# Fitting an antibody to a TlpA family protein disulfide reductase

The site on this TlpA family protein disulfide reductase posed a problem of mixed chemistry. Tryptophan, cysteine, proline and methionine offered a nonpolar surface, while nearby amides, charged side chains and exposed backbone needed polar partners. A binder had to cover the first kind of surface and replace the hydrogen bonds to water that it took from the second.

Target sequence: MAKASSVLGVLCTALLAGCAHGSATQGASGTTQPQRAHAGSPAPGWTETSLPGPRLSSDSLRGKAVYLNFFATWCPPCNQEAPAIDALQREYGSRGLQVVGVDVLENAAKAQSFRDGHRLHYPVVVDTGVLRDAYDINGMPVHAFIDRGGILRKVVVGEMSPEAMRGNVEEILR

Starting antibody Fv: VH: EVQLVESGGGLIQPGGSLRLSCVVSGFRISNYYISWIRQAPGKGLEWVSVILVNGSPYYADSVKGRFTISRDSSQNTLYLQMNSLRAEDTAVYYCARPYGPERAWGQGTLVTVSS VL: DIQMTQSPSPLSASVGDRVTITCQASQDILFGLNWYQQKPGKAPKLLIHDYDERAAGVPSRFSGSGSGTDFTFTISSLQPEDIATYYCQQAFSSSGTFGGGTKVEIK

Structure prediction before any mutation:
Amino acid sequence: MAKASSVLGVLCTALLAGCAHGSATQGASGTTQPQRAHAGSPAPGWTETSLPGPRLSSDSLRGKAVYLNFFATWCPPCNQEAPAIDALQREYGSRGLQVVGVDVLENAAKAQSFRDGHRLHYPVVVDTGVLRDAYDINGMPVHAFIDRGGILRKVVVGEMSPEAMRGNVEEILR
Amino acid sequence: EVQLVESGGGLIQPGGSLRLSCVVSGFRISNYYISWIRQAPGKGLEWVSVILVNGSPYYADSVKGRFTISRDSSQNTLYLQMNSLRAEDTAVYYCARPYGPERAWGQGTLVTVSS
Amino acid sequence: DIQMTQSPSPLSASVGDRVTITCQASQDILFGLNWYQQKPGKAPKLLIHDYDERAAGVPSRFSGSGSGTDFTFTISSLQPEDIATYYCQQAFSSSGTFGGGTKVEIK
């Protein structure tokens, strides 16, 4: 009979590992870093406040091809791109595409105004930092393309033409 | 701290060329839209050019074909190459991040196009 | 390019007056209508962004309003330090065009 009682991992408190800036931040040297988005790997999971609400989870999108569009209302190309992205949702939704707008570090009122002003037919989530950190969002817009198996296939930083958006959507729908 | 510092202005004859530089600190230039904005003496602000995050340039009609915006991410520097200069290009030229959570403008550099 | 038409230009007012400047866009602007203050020899300073939101540290006497194509900037009680030229700017498109400016002077 095998004895399983030899489980004795000695746990070291990772308190110091979380102190890359001193003590208050999720430090680069800590093992508590959020899962980072990496092309070719499973996309990070998330749950965020959504419009329409109250919440949306990446788990509820399993089996769909997902296009995450990171935006802010102060971002001119984000505003210019929104109609083309909405057209993709309207065209490809019945074929399993789900676009999700990610309003980076703005409040629900801003996110609602963006969705209403552009008459979007896809949900917008209000990101207080979880997705920004997971995708390392430092500028805008950003586009993430996730296939039906939940694998992040591509992250594009910066503006995209409607033709490039469509090509990436068709790739993740295959 | 976010800072933008222009240089390269000066006196040039009509038809000449000049290259402006804008050295950026406090952020990575490739992560934000950066614009050139000019102001002729005694006149208002005029948008000149923008380079987008993806590197795509756009220009005001008054400078298309003569001016080229570019950046060097390794030096965190924005450029404006100005060719076929005209008297009406005389202005203070600002580089600016006039969008986003921390908007900033440089101090400007004067370009004078005169015989 | 979206054209911005600003009026009046110039404007004279007394200390304590309510000052109103208008700006009209050549097409609808959903977000990104900004107001700048510029004093001689200085770079422009953002006062109002996204048509009605004051930038950090901007006094409450400055306000903006409007939507669509018609926007208004107001100084509720003009102070001597508010002598400047004021510009609207659209940041809805990447071109970021400005109005012609309004120089505010004390009578």
């Amino acid at each position: 009979m095998a004895k399983a009682s030899s489980v004795l991992g000695v746990l070291c408190t990772a308190l110091l590992a979380g102190c890359a800036h001193g003590s208050a931040t999720q430090g680069a040297s800590g093992t508590t870093q959020p899962q980072r988005a990496h092309a070719g790997s499973p996309a990070p999971g998330w749950t965020e406040t959504s419009l329409p609400g109250p919440r949306l989870s990446s788990d509820s999108l399993r089996g769909k091809a997902v296009y995450l569009n990171f935006f802010a209302t102060w971002c001119p190309p984000c505003n210019q791109e929104a109609p083309a992205i909405d057209a993709l949702q309207r065209e490809y939704g019945s074929r399993g595409l789900q676009v999700v707008g990610v309003d980076v570090l703005e409040n629900a009122a801003k996110a609602q105004s963006f969705r209403d002003g552009h008459r979007l037919h896809y949900p917008v989530v209000v990101d207080t930092g979880v997705l920004r950190d997971a995708y390392d969002i430092n500028g805008m817009p950003v586009h993430a393309f996730i296939d039906r198996g939940g694998i992040l296939r591509k992250v594009v930083v910066g503006e995209m033409s409607p033709e490039a958006m469509r090509g990436n959507v068709e790739e993740i729908l295959r | 701290e976010v800072q933008l510092v222009e240089s390269g202005g000066g006196l040039i004859q009509p038809g000449g060329s000049l290259r402006l530089s804008c050295v950026v600190s406090g952020f990575r230039i490739s992560n934000y839209y950066i614009s050139w904005i000019r102001q002729a003496p005694g006149k208002g602000l005029e948008w000149v050019s923008v380079i987008l995050v993806n590197g795509s340039p756009y220009y005001a009609d008054s400078v298309k074909g003569r001016f080229t915006i570019s950046r060097d991410s390794s030096q965190n520097t924005l450029y404006l190459q100005m060719n076929s200069l005209r008297a009406e290009d005389t202005a203070v030229y600002y580089c600016a991040r006039p969008y986003g959570p921390e908007r900033a403008w440089g101090q400007g550099t004067l370009v004078t196009v005169s015989s | 390019d979206i054209q911005m038409t600003q009026s009046p230009s110039p404007l004279s007012a007394s200390v304590g007056d309510r000052v109103t400047i208008t700006c009209q866009a050549s097409q609808d602007i959903l977000f990104g209508l900004n107001w700048y203050q510029q004093k001689p020899g200085k770079a422009p300073k953002l006062l109002i962004h996204d048509y009605d939101e004051r930038a950090a540290g901007v006094p409450s006497r400055f306000s903006g309003s409007g939507s669509g194509t018609d926007f208004t900037f107001t100084i509720s009680s003009l102070q001597p330090e508010d002598i400047a030229t004021y510009y609207c700017q659209q940041a809805f498109s990447s071109s970021g065009t400005f109005g012609g400016g309004t120089k505010v002077e004390i009578k």

All structures and binding outcomes here were predicted by computer, not measured. Numbering runs sequentially along each chain, and residues without a heavy-chain or light-chain label belong to the target. Each trial was built on, and compared with, the best design so far, called the reference.

## The heavy chain at the target's Glu159

With arginine in place of heavy-chain Asn54, the binder was predicted to bind better. In CDR-H2, the asparagine had packed against Glu159 and formed hydrogen bonds involving the backbone of each residue. Arginine kept these interactions and also lay along Val156, Val157 and Gly158, while heavy-chain Ser56 gained hydrogen bonds to Glu159. No salt bridge appeared, so the benefit probably came from the long side chain covering more surface. The change entered the reference.

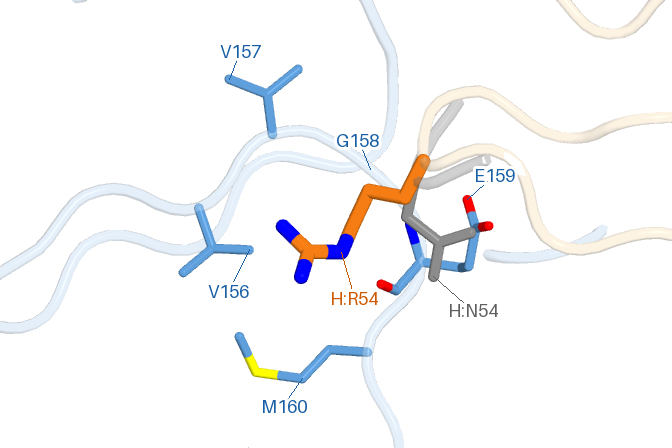
Arginine (orange) in place of heavy-chain Asn54 (gray), with target residues Val156 through Met160 in blue. Each close-up shows one of several predicted models, with close polar atoms joined by dashes; some don't hold up in repeat predictions, and the text doesn't count them.

## Around the target's Trp74 and the neighbouring helices

Swapped into the reference, tyrosine in place of light-chain Ser94 impaired predicted binding. This CDR-L3 serine had hydrogen-bonded to Gln80 through both backbone and side chain. Tyrosine merely rested against the glutamine, and heavy-chain Tyr33 lost contact with Cys75. Both side chains carry a hydroxyl, but tyrosine's was probably held too far out to serve the same amide. Serine stayed.

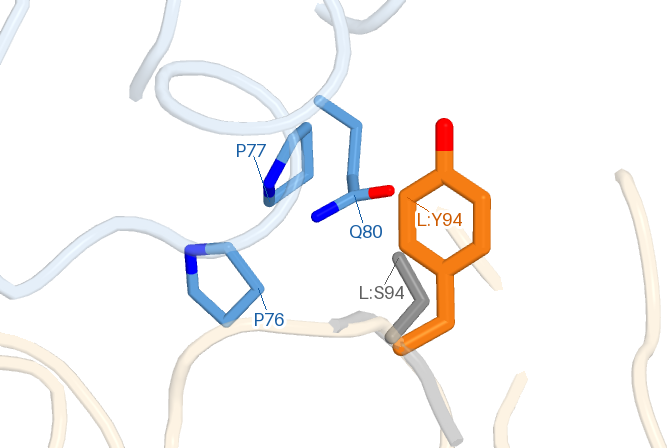
Tyrosine in place of light-chain Ser94, beside the target's Pro76, Pro77 and Gln80.

Valine in place of heavy-chain Tyr33 compromised modelled affinity. From CDR-H1, the tyrosine had covered Cys75, Pro76 and Pro77 and hydrogen-bonded to the backbone of Met140. Valine only grazed Pro77. Aromatic faces pack well on proline rings, and a short branched side chain apparently could not span this patch. The change was dropped.

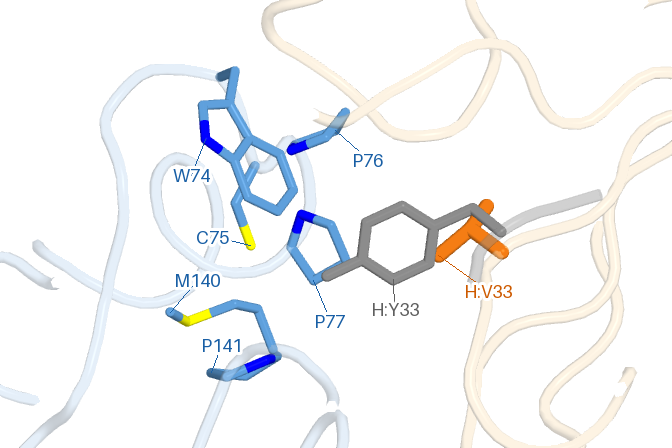
Valine in place of heavy-chain Tyr33, with the target's Trp74 through Pro77 and Met140.

The next trial combined phenylalanine in place of heavy-chain Tyr32 with asparagine in place of light-chain Phe92. The computed verdict was a large loss. The CDR-H1 tyrosine had only brushed Asn138, whereas the CDR-L3 phenylalanine had packed against Asn79 and His118. The altered binder could not be placed reliably on the target, so there were no new contacts to interpret. Losing the light-chain ring was a plausible cause, but the effects could not be separated, and neither change was kept.

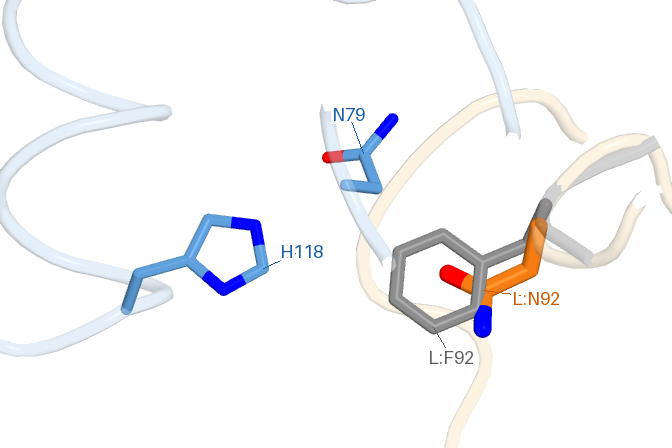
Asparagine in place of light-chain Phe92, with the target's Asn79 and His118.

It was glutamine in place of heavy-chain Pro101 that came next, and predicted binding worsened. The CDR-H3 proline had sat against Trp74, while glutamine made only glancing contact with Trp74 and Leu105. A rigid nonpolar ring probably suited the tryptophan better than a flexible amide, and it may also have steadied the loop. Proline remained.

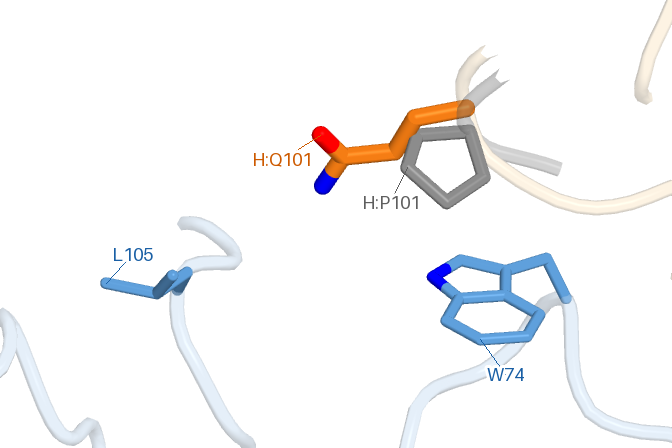
Glutamine in place of heavy-chain Pro101, near the target's Trp74 and Leu105.

Given aspartate in place of light-chain Glu53, the binder was expected to bind worse. Either acid at this CDR-L2 position formed a salt bridge with Lys110, so the contacts did not explain the result. Aspartate is shorter by a methylene group and may have met the lysine in a poorer geometry. The reference kept glutamate.

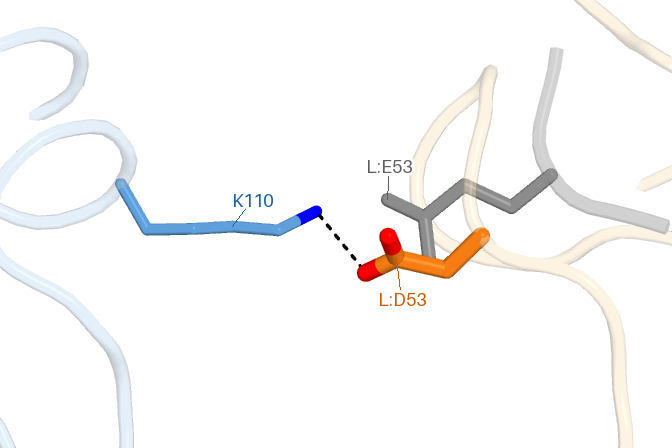
Aspartate in place of light-chain Glu53, with the target's Lys110.

Introduced together, tryptophan in place of heavy-chain Tyr33 and proline in place of heavy-chain Tyr99 severely impaired modelled binding. Tryptophan spread over Trp74, Cys75, Pro76, Pro77 and Met140, though without tyrosine's hydrogen bond to the Met140 backbone. In CDR-H3, proline gave up the old contact with Pro76 and found no lasting replacement. Light-chain Asp50 gained a hydrogen bond to Thr73 but also came near the like-charged Glu106. Lost CDR-H3 packing, the larger ring or charge repulsion could each have contributed. Both changes were discarded.

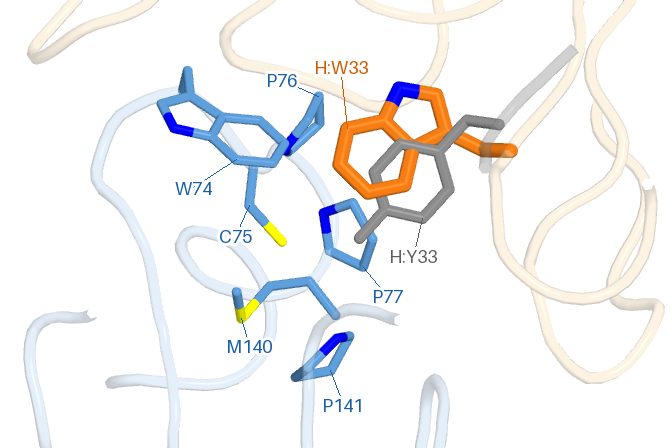
Tryptophan in place of heavy-chain Tyr33, with the target's Trp74 through Pro77, Met140 and Pro141.

Valine in place of light-chain Phe31 greatly compromised predicted affinity. The CDR-L1 ring had reached Thr73, Ser113 and Phe114, but valine reached only Thr73. Elsewhere, light-chain Asp50 approached Glu106, and heavy-chain Asn31 left Asn138. Lys110 gained a backbone hydrogen bond from light-chain Asp50 and a salt bridge with light-chain Asp52, but these evidently did not compensate. The ring seemed to be needed to bridge the target's loop and helix, and it was retained.

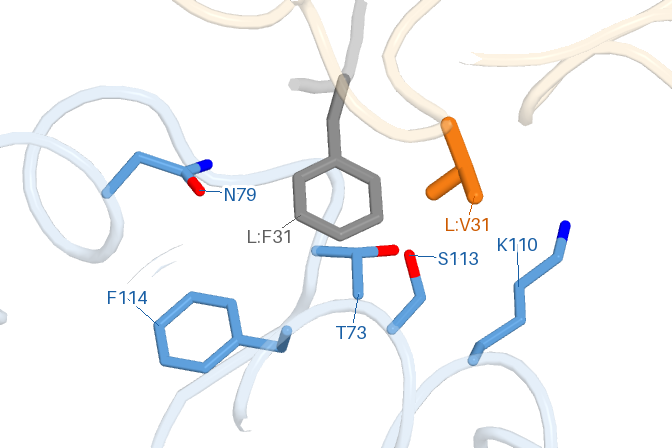
Valine in place of light-chain Phe31, among the target's Thr73, Lys110, Ser113 and Phe114.

## CDR-H1 at the target's Asn138

Arginine in place of heavy-chain Asn31 was tried alongside arginine in place of heavy-chain Tyr32. The predicted verdict was a gain. The asparagine had simply packed against Asn138, and its replacement added a hydrogen bond to that residue's backbone and contact with Val157. The other arginine turned tyrosine's faint touch on Asn138 into a hydrogen bond. Long hydrogen-bond donors plausibly suited this polar loop, although neither change could be credited alone. Both joined the reference.

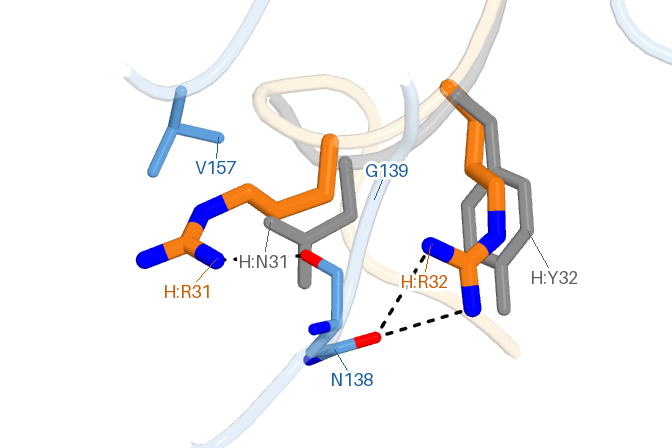
Arginines in place of heavy-chain Asn31 and heavy-chain Tyr32, with the target's Asn138, Gly139 and Val157.

It was then the turn of phenylalanine in place of heavy-chain Arg32, and computed binding worsened. The hydrogen bond to Asn138 gave way to a marginal contact, much like that of the original tyrosine. This suggested that the position rewarded a well-placed donor more than an aromatic ring. Arginine stayed.

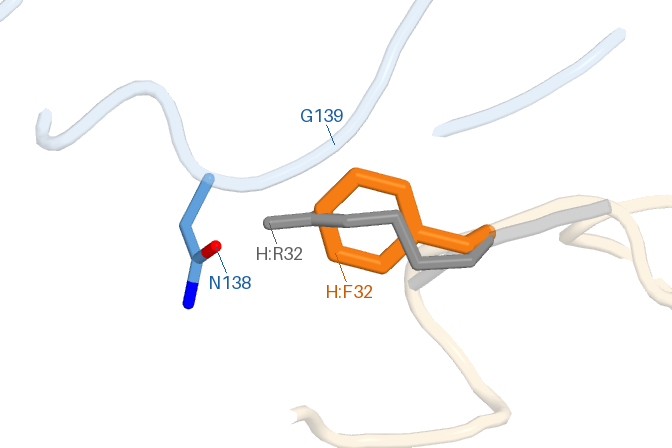
Phenylalanine in place of heavy-chain Arg32, beside the target's Asn138 and Gly139.

## CDR-L3 and CDR-H1 along the target's Pro76 to Gln80

With threonine in place of light-chain Ser93, the binder was predicted to bind better. Serine had only skimmed Pro76 and Gln80, whereas threonine settled against Gln80. Its added methyl group may have filled a small gap while preserving a hydroxyl at the position. The change was carried forward.

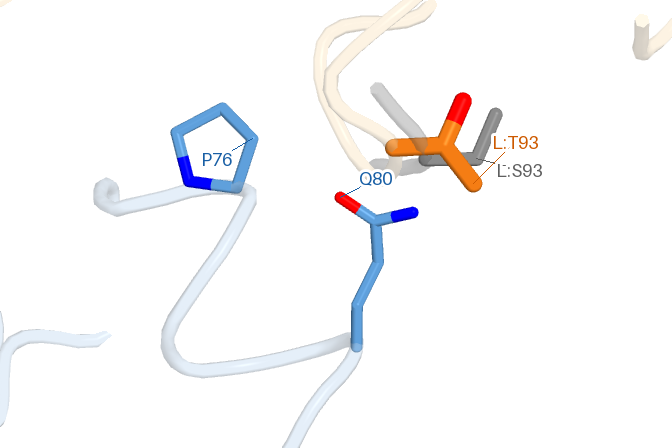
Threonine in place of light-chain Ser93, with the target's Pro76 and Gln80.

Swapped in together, phenylalanine in place of heavy-chain Tyr33 and tyrosine in place of light-chain Phe92 boosted modelled binding. In this reference, the heavy-chain tyrosine had touched only Pro76 and Pro77 and no longer hydrogen-bonded to Met140. Phenylalanine covered those prolines plus Cys75 and Met140, perhaps because a ring without a hydroxyl fitted the nonpolar patch more closely. The new light-chain tyrosine kept the packing against Asn79 and His118. The gain belonged to the pair, and both were adopted.

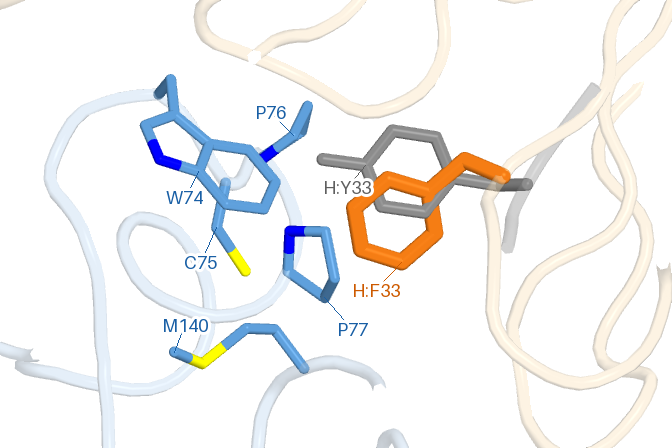
Phenylalanine in place of heavy-chain Tyr33, with the target's Trp74 through Pro77 and Met140.

## From the target's Glu159 across to Trp74 and Lys110

Methionine in place of heavy-chain Phe33, with glutamine in place of heavy-chain Val53, compromised predicted affinity. Methionine held Pro76 and Pro77 but lost Cys75 and Met140. In CDR-H2, glutamine preserved valine's contact with Gly158 and backbone hydrogen bond to Glu159, while trading Val157 for Gly139 and a hydrogen bond to the Met140 backbone. Heavy-chain Leu52 also left Pro77, and heavy-chain Gly55 lost its backbone bond to Glu159. The new polar contact apparently did not repay these losses, and neither change was kept.

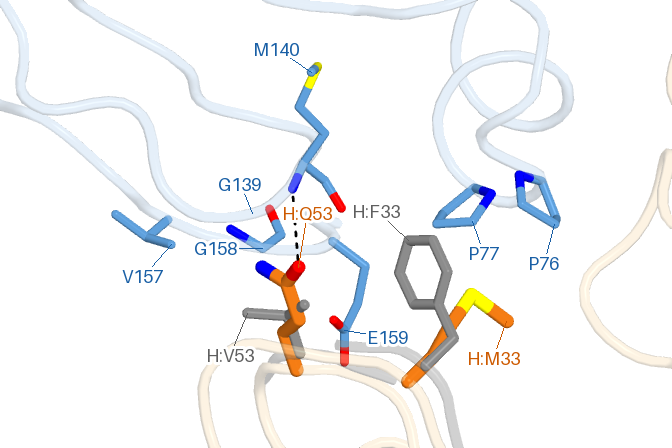
Glutamine in place of heavy-chain Val53 and methionine in place of heavy-chain Phe33, with the target's Pro76, Pro77, Gly139, Met140 and Val157 through Glu159.

For threonine in place of heavy-chain Arg54, the computed verdict was a large loss. Threonine still packed against Gly158 and Glu159 and hydrogen-bonded to the glutamate, but it missed Val156 and Val157. Heavy-chain Phe33 lost Met140, heavy-chain Leu52 lost Pro77, and heavy-chain Gly55 lost its bond to Glu159. Like the original asparagine, threonine seemed too short to cover the strand, a contact that may have helped seat the neighbouring residues. Arginine remained.

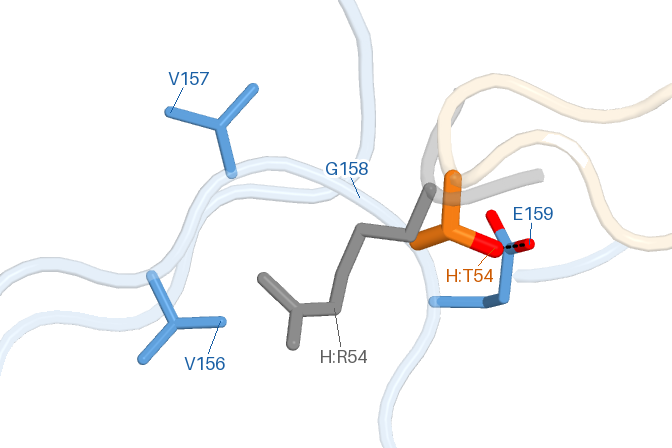
Threonine in place of heavy-chain Arg54, along the target's Val156 through Glu159.

Next came phenylalanine in place of heavy-chain Pro101 with glutamine in place of light-chain Asp50, and predicted binding worsened. Despite its size, phenylalanine scarcely met Trp74, against which proline had packed. In CDR-L2, glutamine exchanged aspartate's salt bridge with Lys110 for a hydrogen bond to Thr73 and contact with Trp74. Either the poorer ring fit or the lost charge pair could have been responsible. The reference was unchanged.

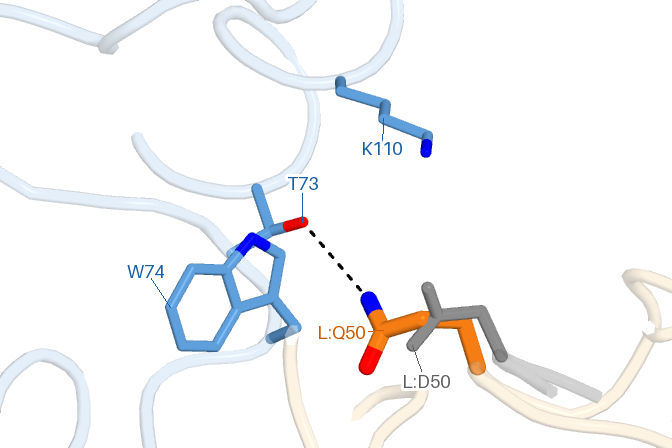
Glutamine in place of light-chain Asp50, with the target's Thr73, Trp74 and Lys110.

Given arginine in place of heavy-chain Leu52, the binder was expected to bind worse. This CDR-H2 leucine had touched both Pro77 and Glu159. Arginine stayed against Glu159 and formed a salt bridge with it, but left Pro77, while heavy-chain Phe33 lost Cys75, Pro76 and Met140. Charged groups pay to shed water, and the new bridge probably returned less than the nonpolar packing had provided. Leucine was kept.

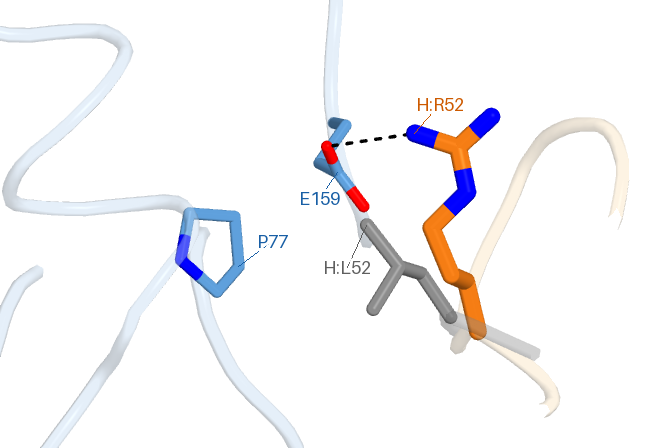
Arginine in place of heavy-chain Leu52, with the target's Pro77 and Glu159.

## The whole interface

The best design was the reference that emerged from the twelfth trial. It differed from the start by arginines at heavy-chain positions 31, 32 and 54, phenylalanine at heavy-chain position 33, and tyrosine and threonine at light-chain positions 92 and 93. It was predicted to bind far better than the starting antibody, and its interface was modelled with confidence.

Final sequence: VH: EVQLVESGGGLIQPGGSLRLSCVVSGFRISRRFISWIRQAPGKGLEWVSVILVRGSPYYADSVKGRFTISRDSSQNTLYLQMNSLRAEDTAVYYCARPYGPERAWGQGTLVTVSS VL: DIQMTQSPSPLSASVGDRVTITCQASQDILFGLNWYQQKPGKAPKLLIHDYDERAAGVPSRFSGSGSGTDFTFTISSLQPEDIATYYCQQAYTSSGTFGGGTKVEIK

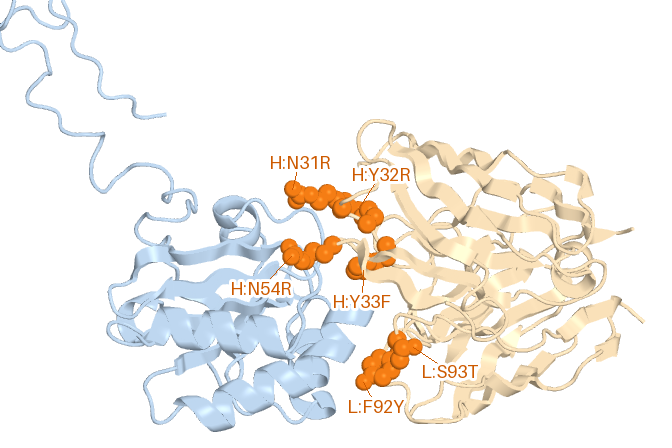
The whole final complex, with the target in pale blue, the binder in pale orange and the side chains that differ from the start as orange spheres.

For packing, the predictions favored an aromatic ring at heavy-chain position 33 over Cys75, Pro76, Pro77 and Met140, accompanied by heavy-chain Leu52 on Pro77 and heavy-chain Pro101 on Trp74. They also favored light-chain Phe31 spanning Thr73, Ser113 and Phe114. Support for heavy-chain Tyr99, heavy-chain Val53 and a ring at light-chain position 92 came only from paired changes, as did the preference for phenylalanine over tyrosine at heavy-chain position 33.

Among polar residues, the predictions favored a long arginine at heavy-chain position 54 along Val156 to Glu159, and the arginine pair at heavy-chain positions 31 and 32 beside Asn138. Gln80 was best served by the small hydroxyl of light-chain Ser94. Light-chain Thr93 also helped, although it was not among the final model's firm contacts. Lys110 was met by light-chain Asp50 and light-chain Glu53, with the longer acid preferred at the latter position.

The changes to avoid, on these predictions, were shortening side chains that spanned several target residues, putting bulk where a small residue already hydrogen-bonded, and buying a new hydrogen bond or salt bridge at the cost of established packing.